# Antibody mutations against a bacterial DUF465 domain-containing protein

Target sequence: MDQRERELMEKYAPQDEELRTLQGEHALYGKQLEKLESKPYRTPAEDMQVKQLKKQKLEAKTKLVAILERYAREA

Starting antibody Fv, with heavy (H:) and light (L:) chains each numbered sequentially: VH: QVQLVQSGAEVKKPGSSVKVSCKASGGSFNSNGLSWVRQAPGQGLEWMGGIILKIGNTNYAQKFQGRVTITADESTSTAYMELSSLRSEDTAVYYCARFAEEVYGLAFWGQGTLVTVSS VL: DIQMTQSPSSLSASVGDRVTITCRASQSIGSYLNWYQQKPGKAPKLLIYAASSLSSGVPSRFSGSGSGTDFTLTISSLQPEDFATYYCQQYDDKPFTFGQGTKVEIK

The two are predicted to dock like this:
Amino acid sequence: MDQRERELMEKYAPQDEELRTLQGEHALYGKQLEKLESKPYRTPAEDMQVKQLKKQKLEAKTKLVAILERYAREA
Amino acid sequence: QVQLVQSGAEVKKPGSSVKVSCKASGGSFNSNGLSWVRQAPGQGLEWMGGIILKIGNTNYAQKFQGRVTITADESTSTAYMELSSLRSEDTAVYYCARFAEEVYGLAFWGQGTLVTVSS
Amino acid sequence: DIQMTQSPSSLSASVGDRVTITCRASQSIGSYLNWYQQKPGKAPKLLIYAASSLSSGVPSRFSGSGSGTDFTLTISSLQPEDFATYYCQQYDDKPFTFGQGTKVEIK
């Protein structure tokens, strides 16, 4: 999370449950990825799970950034 | 269709306060932000501040910090701008304007409220 | 605060002329730049958003271009109803400052 995103989260997350939920989801997917990616070898099923988790993590981040950037420019 | 109707013109003395209302109709009141923009006679537009209606966060231009308060009442779909410690330089038309997400800009404007500050 | 400087402050042109108005930001604002038209006694009207996108119902003779610090509004063939004052506004960072305006008069 870059400095701008951190500043916007500090400003808006206290009043917005959706932002807090998306941040938690992104962090959760990141922890799950760390666990799988720390393995020296993965099964084909685990490789598929890594791809799915990367997609879910990106989606959560994309939604979170879209809300923050909207708030930054809406008023 | 979103419409914004503002309260009527006011004449005020220096040192007093004014509170201008902006009633919204059409669309969802809480779905987008609302800004206050003023224009002194013969002058340009000046952004004063705004409110993110969904979460209640307000932001003010530093020039007005400490003198302006923006509030909203969801039950009446009305936003308010209060400007205190009025000076003759505060004579202006005051507009409320709504942000529209599809154009990332102030797409809907009230008719304006003339506030005249004179002794 | 991000300063927005419009040029010229006023201009006079004939019907059919190509008119160009410029707006310069004191720092990069990406494409977070809107243009508004205001006629006397009326509220401003959004013409262009995101530097180059036309708002609904705006005639195609209006166009916007630029990114970063330098932006232009062009009217390809000026019409009598285009008599107005034009404002740029940045919405990259608060406060969402306007340029000082460009008054366009029809000869």

All structures and effects described here come from computation, and none has been measured in an experiment.

## Round 1

What happens on mutating H:phenylalanine 99 to leucine and H:glutamate 102 to glycine, both in CDR-H3?

Prediction: The pair is tolerated, ranking about level with the starting design, which remains the parent sequence. H:Leu99 lies against target Glu74 as phenylalanine did, and H:102 has no lasting contact either way. H:Glu101 loses its salt bridge to target Arg70 while H:Asn32 gains a hydrogen bond there, perhaps compensating.

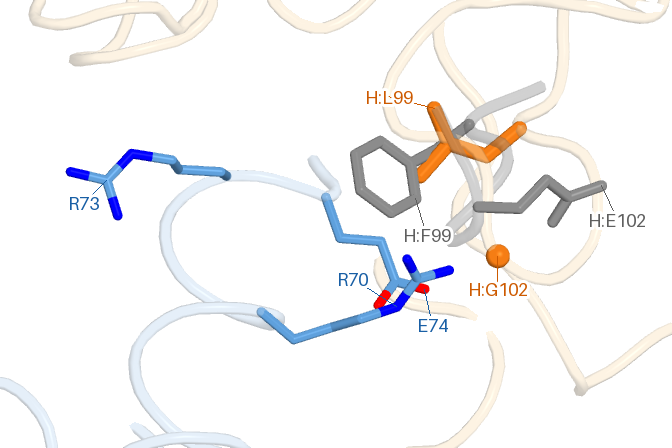
H:phenylalanine 99 to leucine and H:glutamate 102 to glycine near target Arg70, Arg73 and Glu74, with old side chains gray, new ones orange and target residues blue. In every panel, a dashed line is a polar contact in that particular model; the text follows the consensus of the predictions, so the two can differ.

## Round 2

How do H:serine 31 to histidine (CDR-H1) and H:isoleucine 55 to valine (CDR-H2) fare?

Prediction: Together they are very damaging and are dropped. In the parent sequence, the H:Ser31 backbone hydrogen-bonds to target Arg70, and H:Ile55 nestles among target Tyr12, Gln15, Asp16 and Tyr71. Valine offers less nonpolar surface, but the variant cannot be placed reliably, so the cause is uncertain.

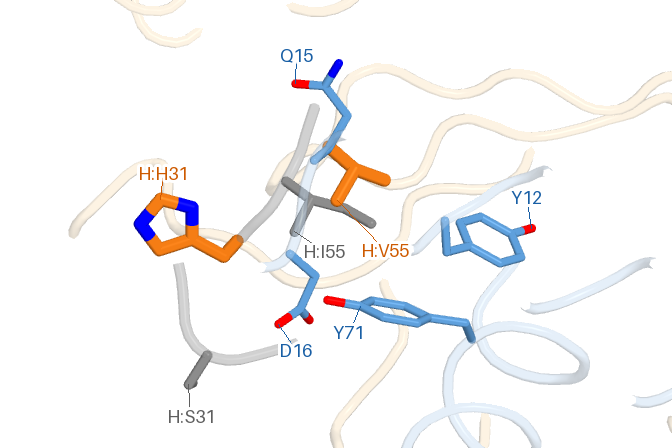
H:isoleucine 55 to valine and H:serine 31 to histidine, with target Tyr12, Gln15, Asp16 and Tyr71.

## Round 3

What follows from H:serine 31 to tyrosine, H:glycine 33 to alanine (both CDR-H1) and L:aspartate 92 to glutamate (CDR-L3)?

Prediction: This variant is expected to be a much weaker binder and is discarded. The original heavy-chain residues make backbone hydrogen bonds to target Arg70 and Glu74, while L:Asp92 pairs with target Arg73. All three side chains grow, so crowding is plausible, though no dependable pose shows it.

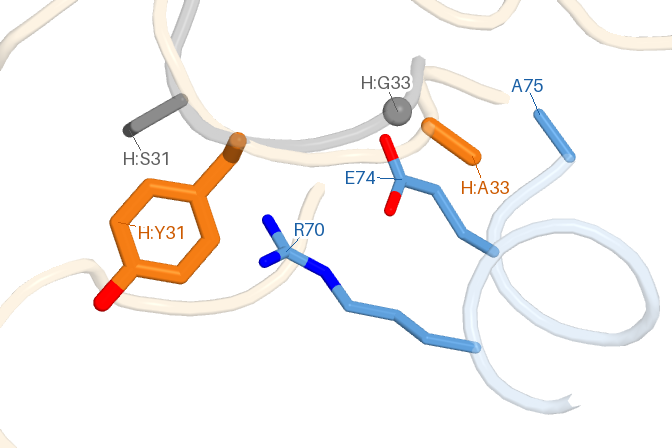
H:serine 31 to tyrosine and H:glycine 33 to alanine, overlaid on the parent pose with target Arg70, Glu74 and Ala75.

## Round 4

What about H:glycine 33 to leucine, H:serine 35 to glutamine (both CDR-H1) and H:isoleucine 55 to valine?

Prediction: The set is severely harmful, and the parent sequence stays. H:Gly33 hydrogen-bonds to target Glu74 and H:Ser35 grazes it, so larger residues may not fit. Valine also trims the group facing target Tyr12 and Tyr71. The new contacts cannot be modelled with confidence.

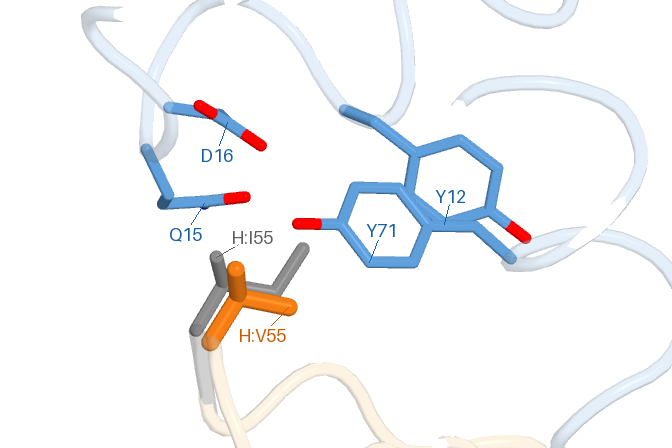
H:isoleucine 55 to valine, superimposed on the parent pose with target Tyr12, Gln15, Asp16 and Tyr71.

## Round 5

What does H:glycine 56 to asparagine do in CDR-H2?

Prediction: It is advantageous and enters the parent sequence. Glycine makes no stable contact, whereas asparagine brushes target Gln15. Elsewhere, H:Asn32 gains a hydrogen bond to target Arg70 and H:Ile52 loses contact with target Glu74. So light a touch explains little, and the benefit may be indirect, through loop shape.

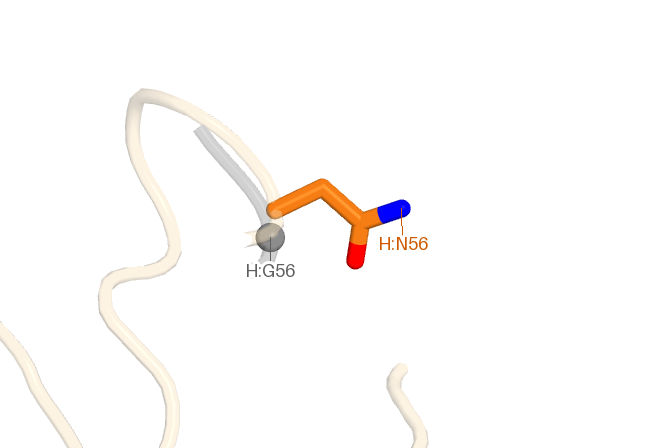
H:glycine 56 to asparagine, with no target residue near enough to draw.

## Round 6

How do H:asparagine 32 to glutamine (CDR-H1) and H:asparagine 56 to tyrosine compare?

Prediction: They are harmless but bring no gain, and are not kept. The longer H:Gln32 gives up the hydrogen bond to target Arg70, only skimming it and Glu74. H:Tyr56 loses the touch on target Gln15. Neither original contact appears essential.

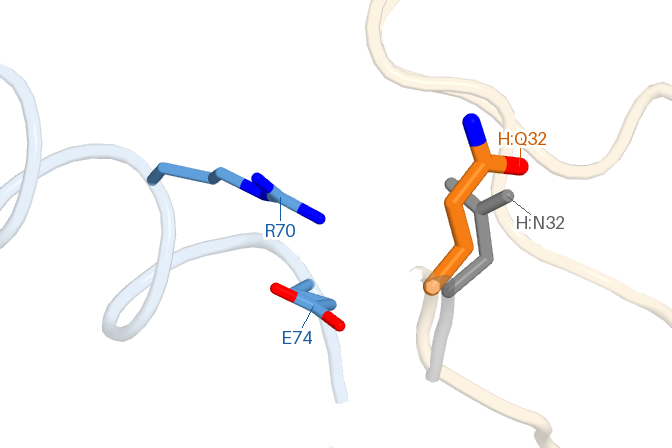
H:asparagine 32 to glutamine, with target Arg70 and Glu74.

## Round 7

What results from H:isoleucine 55 to valine with two CDR-L3 mutations, L:tyrosine 91 to glycine and L:phenylalanine 96 to serine?

Prediction: The variant ranks far worse and is set aside. H:Val55 keeps target Tyr12, Gln15 and Tyr71 but misses Asp16. L:Gly91 hardly reaches target Arg73, and L:Ser96 loses both Arg73 and Ala75. Aromatic rings make good surfaces for arginine to rest on, so removing two probably contributes.

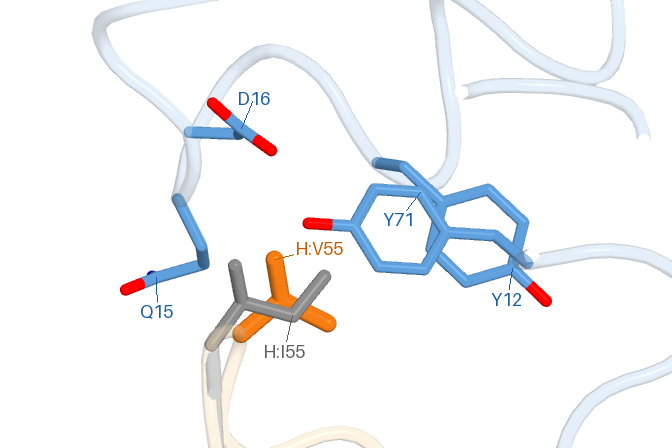
H:isoleucine 55 to valine, with target Tyr12, Gln15, Asp16 and Tyr71.

## Round 8

What is the effect of H:isoleucine 55 to methionine and L:tyrosine 32 to aspartate (CDR-L1)?

Prediction: These mutations are expected to diminish binding sharply and are rejected. A flexible chain replaces the branched one facing target Tyr12 and Tyr71, and an acid replaces the ring against target Arg73. Aspartate could in principle pair with arginine, but no trustworthy pose emerges.

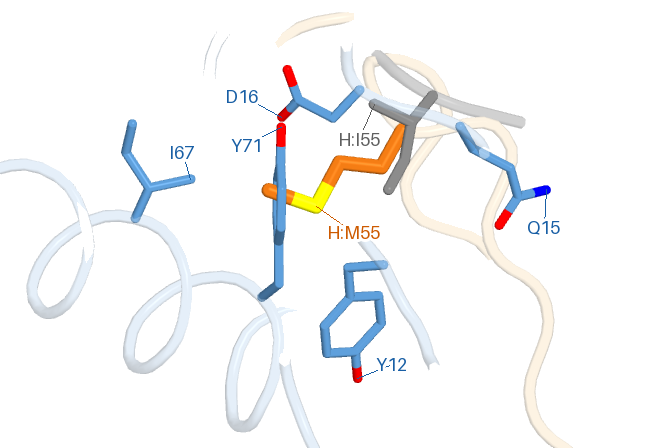
H:isoleucine 55 to methionine, overlaid on the parent pose with target Tyr12, Gln15, Asp16, Ile67 and Tyr71.

## Round 9

What comes of H:leucine 106 to tyrosine (CDR-H3) and L:phenylalanine 96 to arginine?

Prediction: The pair is expected to boost binding, and both join the parent sequence. H:Tyr106 hydrogen-bonds to the backbone of target Ala75, where leucine had no lasting contact. L:Arg96 trades packing on target Arg73 and Ala75 for hydrogen bonds to the backbone of Ala72, Arg73, Glu74 and Ala75.

Backbone oxygens at the end of a helix welcome donors and positive charge, which may outweigh the loss of the salt bridge from H:Lys54 to target Glu18. L:Tyr32 also gains a hydrogen bond to target Glu69.

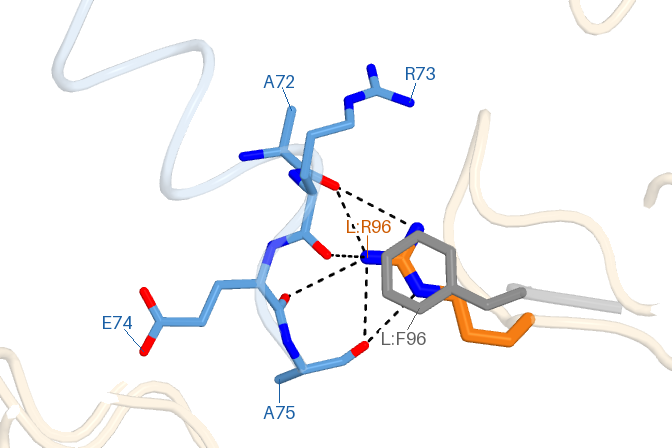
L:phenylalanine 96 to arginine, with target Ala72, Arg73, Glu74 and Ala75.

## Round 10

How does the design respond to H:tyrosine 104 to tryptophan, H:tyrosine 106 to tryptophan (both CDR-H3) and L:tyrosine 32 to arginine?

Prediction: It ranks much worse, so the tyrosines stay. H:Trp104 still meets target Arg73, while H:Trp106 shifts its hydrogen bond from the backbone of target Ala75 to that of Glu74. L:Arg32 forms a salt bridge with target Glu69, but stops packing against Arg73 and approaches the positive Arg4, a likely source of repulsion.

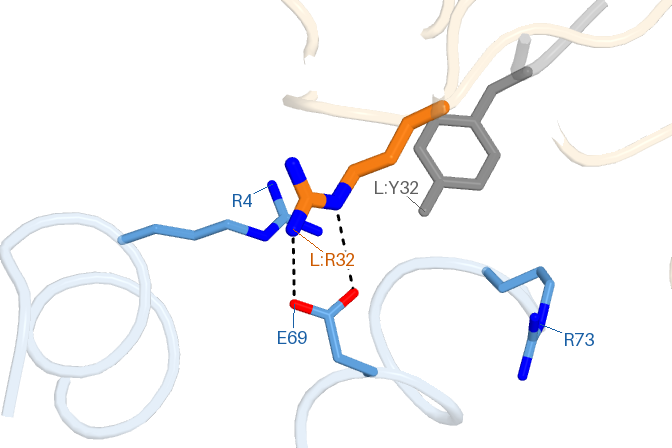
L:tyrosine 32 to arginine, with target Arg4, Glu69 and Arg73.

## Round 11

What happens with H:glycine 33 to histidine, H:glycine 50 to methionine (CDR-H2) and L:aspartate 92 to glutamine?

Prediction: The combination is highly damaging and is abandoned. The glycines border target Glu74 and Ala75, where bulk may obstruct the end of the chain. Neutral glutamine cannot keep the L:Asp92 salt bridge to target Arg73. Without a credible pose, these explanations remain tentative.

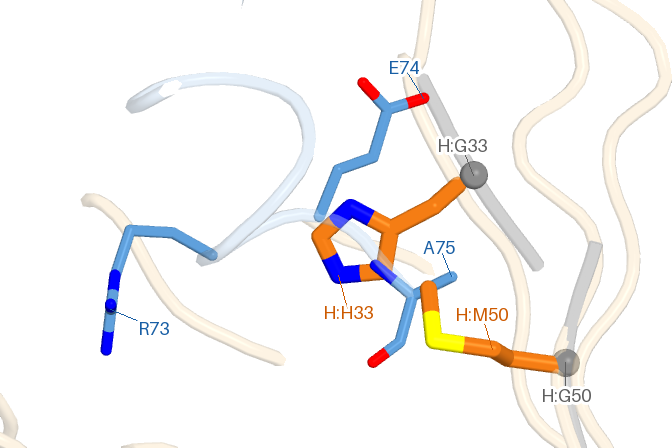
H:glycine 33 to histidine and H:glycine 50 to methionine, superimposed on the parent pose with target Arg73, Glu74 and Ala75.

## Round 12

What do the reversions H:asparagine 56 to glycine and L:arginine 96 to phenylalanine do?

Prediction: A far weaker binder is expected, and the parent sequence is unchanged. H:56 loses the backbone hydrogen bond it makes to target Gln15 in the parent. L:Phe96 again rests on target Arg73 and Ala75, but cannot replace arginine's hydrogen bonds. H:Tyr106 also loses its bond to Ala75, suggesting that it depends on its surroundings.

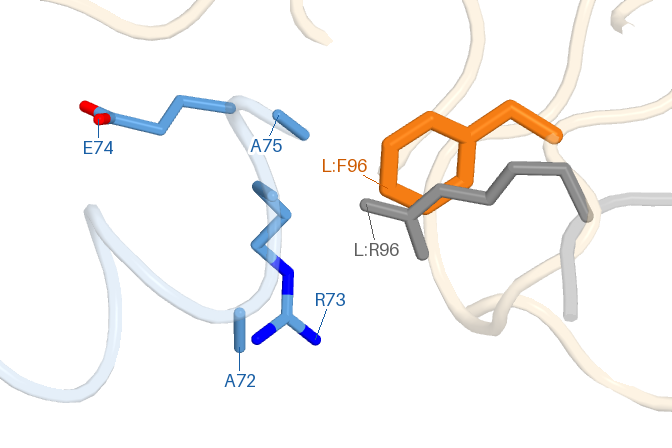
L:arginine 96 to phenylalanine, with target Ala72, Arg73, Glu74 and Ala75.

## Round 13

How do H:glycine 33 to valine, H:asparagine 57 to alanine (CDR-H2) and L:tyrosine 32 to alanine fare?

Prediction: They are very harmful and go no further. Valine adds bulk beside target Glu74. The alanines remove the H:Asn57 amide, which touches target Tyr12 and bonds to Gln15, and the L:Tyr32 side chain, which engages target Glu69 and Arg73. The variant's own contacts are unresolved.

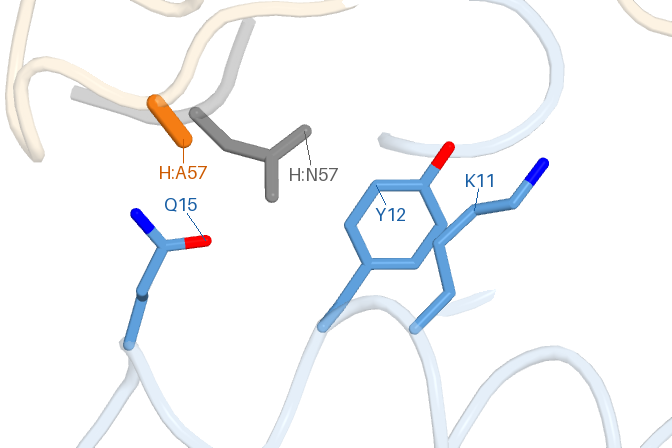
H:asparagine 57 to alanine, overlaid on the parent pose with target Lys11, Tyr12 and Gln15.

## Round 14

What follows from H:glycine 33 to alanine and H:tyrosine 106 to phenylalanine?

Prediction: The pair ranks far below the parent sequence and is dropped. H:Ala33 presses against target Glu74 and Ala75 in place of glycine's backbone hydrogen bond. H:Phe106 touches Ala75 but lacks the hydroxyl to bond with it. This site seems to prefer polar partners and space, though the two effects cannot be separated.

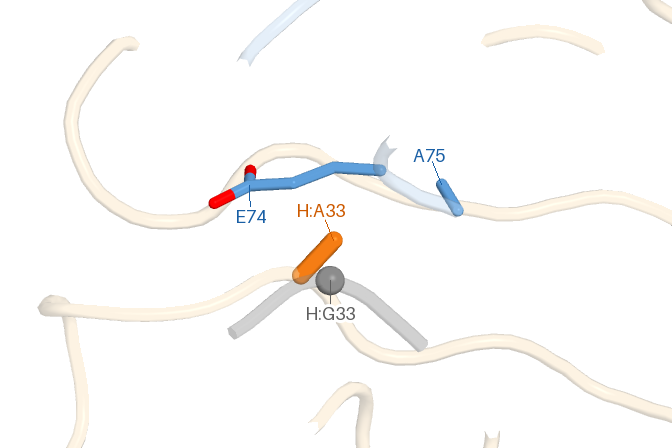
H:glycine 33 to alanine, with target Glu74 and Ala75.

## Round 15

What does H:leucine 53 to glycine do in CDR-H2?

Prediction: It is strongly damaging, so leucine stays. A faint contact with target Glu74 disappears, as does the hydrogen bond from L:Tyr32 to target Glu69. These losses hardly explain so large an effect; leucine may support the loop's shape.

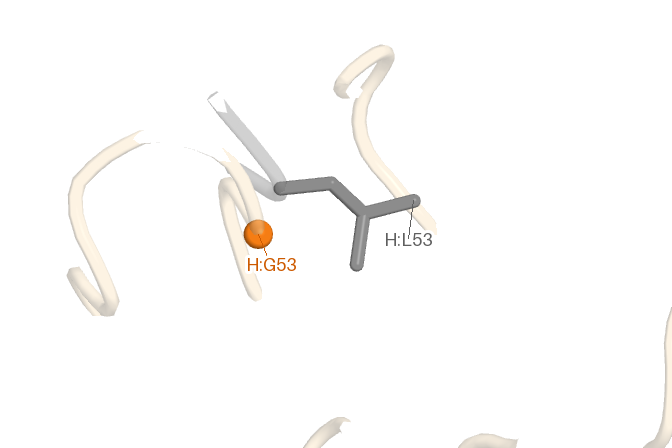
H:leucine 53 to glycine, with no target residue within drawing range.

## Round 16

What results from H:asparagine 32 to glycine, H:phenylalanine 99 to glycine and L:serine 55 to alanine (CDR-L2)?

Prediction: The set is helpful, and all three enter the parent sequence. H:32 still just grazes target Glu74, L:55 remains out of contact, and H:Gly99 gives up packing against target Arg73 and Glu74.

H:Tyr104 now reaches Glu74, and H:Lys54 regains its salt bridge to target Glu18, although H:Gly33 loses its bond to Glu74. Extra room may let the target settle differently, but no single mutation can be credited.

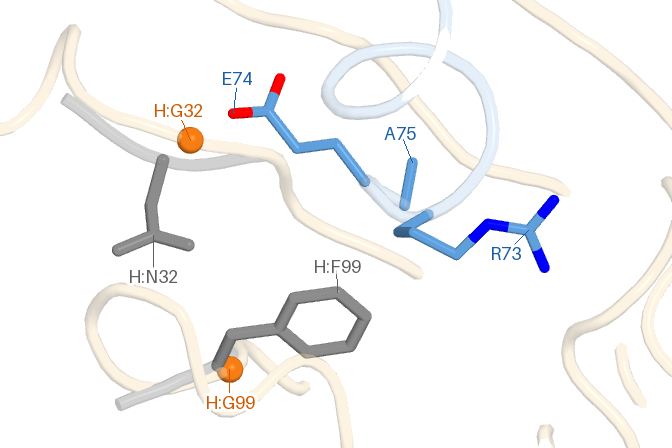
H:phenylalanine 99 to glycine and H:asparagine 32 to glycine, with target Arg73, Glu74 and Ala75.

## Round 17

What about H:tyrosine 104 to alanine and L:aspartate 92 to tyrosine?

Prediction: The variant ranks worse and is not kept. H:Ala104 retains target Arg73 but loses Glu74. L:Tyr92 exchanges a salt bridge and backbone hydrogen bond with Arg73 for packing and a backbone bond with target Arg4. L:Tyr32 also stops packing against Arg73, so a looser hold on that arginine is a likely cause.

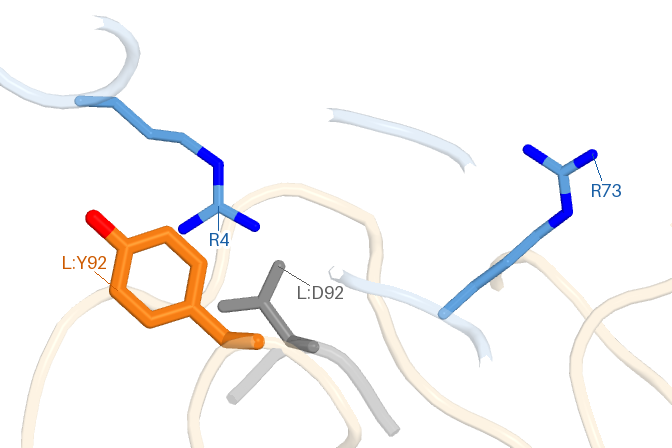
L:aspartate 92 to tyrosine, with target Arg4 and Arg73.

## Round 18

What is the effect of H:leucine 34 to phenylalanine (CDR-H1), H:glycine 50 to aspartate and L:arginine 96 to histidine?

Prediction: Binding is expected to diminish greatly, and the parent sequence stands. H:Phe34 loses a slight contact with target Ala75, and H:Asp50 brings negative charge near target Glu74. The shorter L:His96 touches target Arg73 but bonds only to the Ala72 backbone. H:Ser35 and H:Tyr106 also release Ala75, probably loosening the whole terminus.

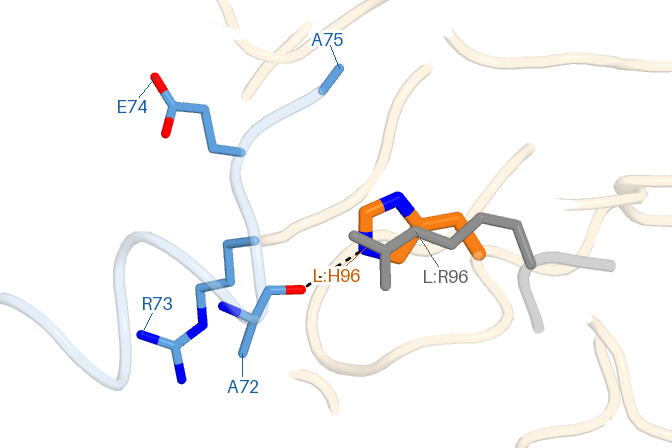
L:arginine 96 to histidine, with target Ala72, Arg73, Glu74 and Ala75.

## The resulting design

The best design combines the mutations of rounds 5, 9 and 16. It ranks far better than the start, and its interface is modelled with confidence.

Final sequence: VH: QVQLVQSGAEVKKPGSSVKVSCKASGGSFNSGGLSWVRQAPGQGLEWMGGIILKINNTNYAQKFQGRVTITADESTSTAYMELSSLRSEDTAVYYCARGAEEVYGYAFWGQGTLVTVSS VL: DIQMTQSPSSLSASVGDRVTITCRASQSIGSYLNWYQQKPGKAPKLLIYAASSLASGVPSRFSGSGSGTDFTLTISSLQPEDFATYYCQQYDDKPRTFGQGTKVEIK

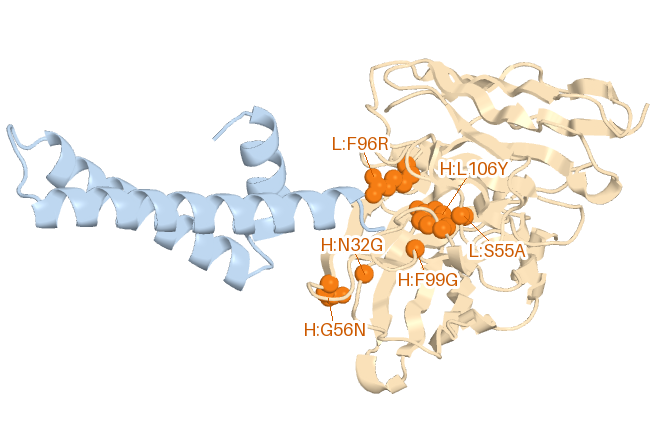
The final complex, with the target pale blue, the binder pale orange and side chains that differ from the start as orange spheres.

## What this target wants from a binder

The predictions favor hydrogen-bond donors around the target's terminal backbone, Ala72 to Ala75: a long, positive arginine at L:96, supported by H:Tyr106, H:Ser35 and L:Lys94. For target Arg73, they favor aromatic surfaces at L:Tyr32, L:Tyr91 and H:Tyr104, with an acid at L:Asp92.

At the patch formed by target Tyr12, Gln15 and Tyr71, they favor nonpolar H:Ile52 and H:Ile55 beside polar H:Asn57. The best design also has asparagine at H:56, though tyrosine is tolerated in round 6, and H:Leu53 appears important despite minimal contact.

The predictions argue against enlarging H:Gly33 or H:Gly50, replacing H:Ile55, stripping the rings around target Arg73, or placing positive charge near target Arg4. Those cautions come from combined mutations, so each is less certain on its own.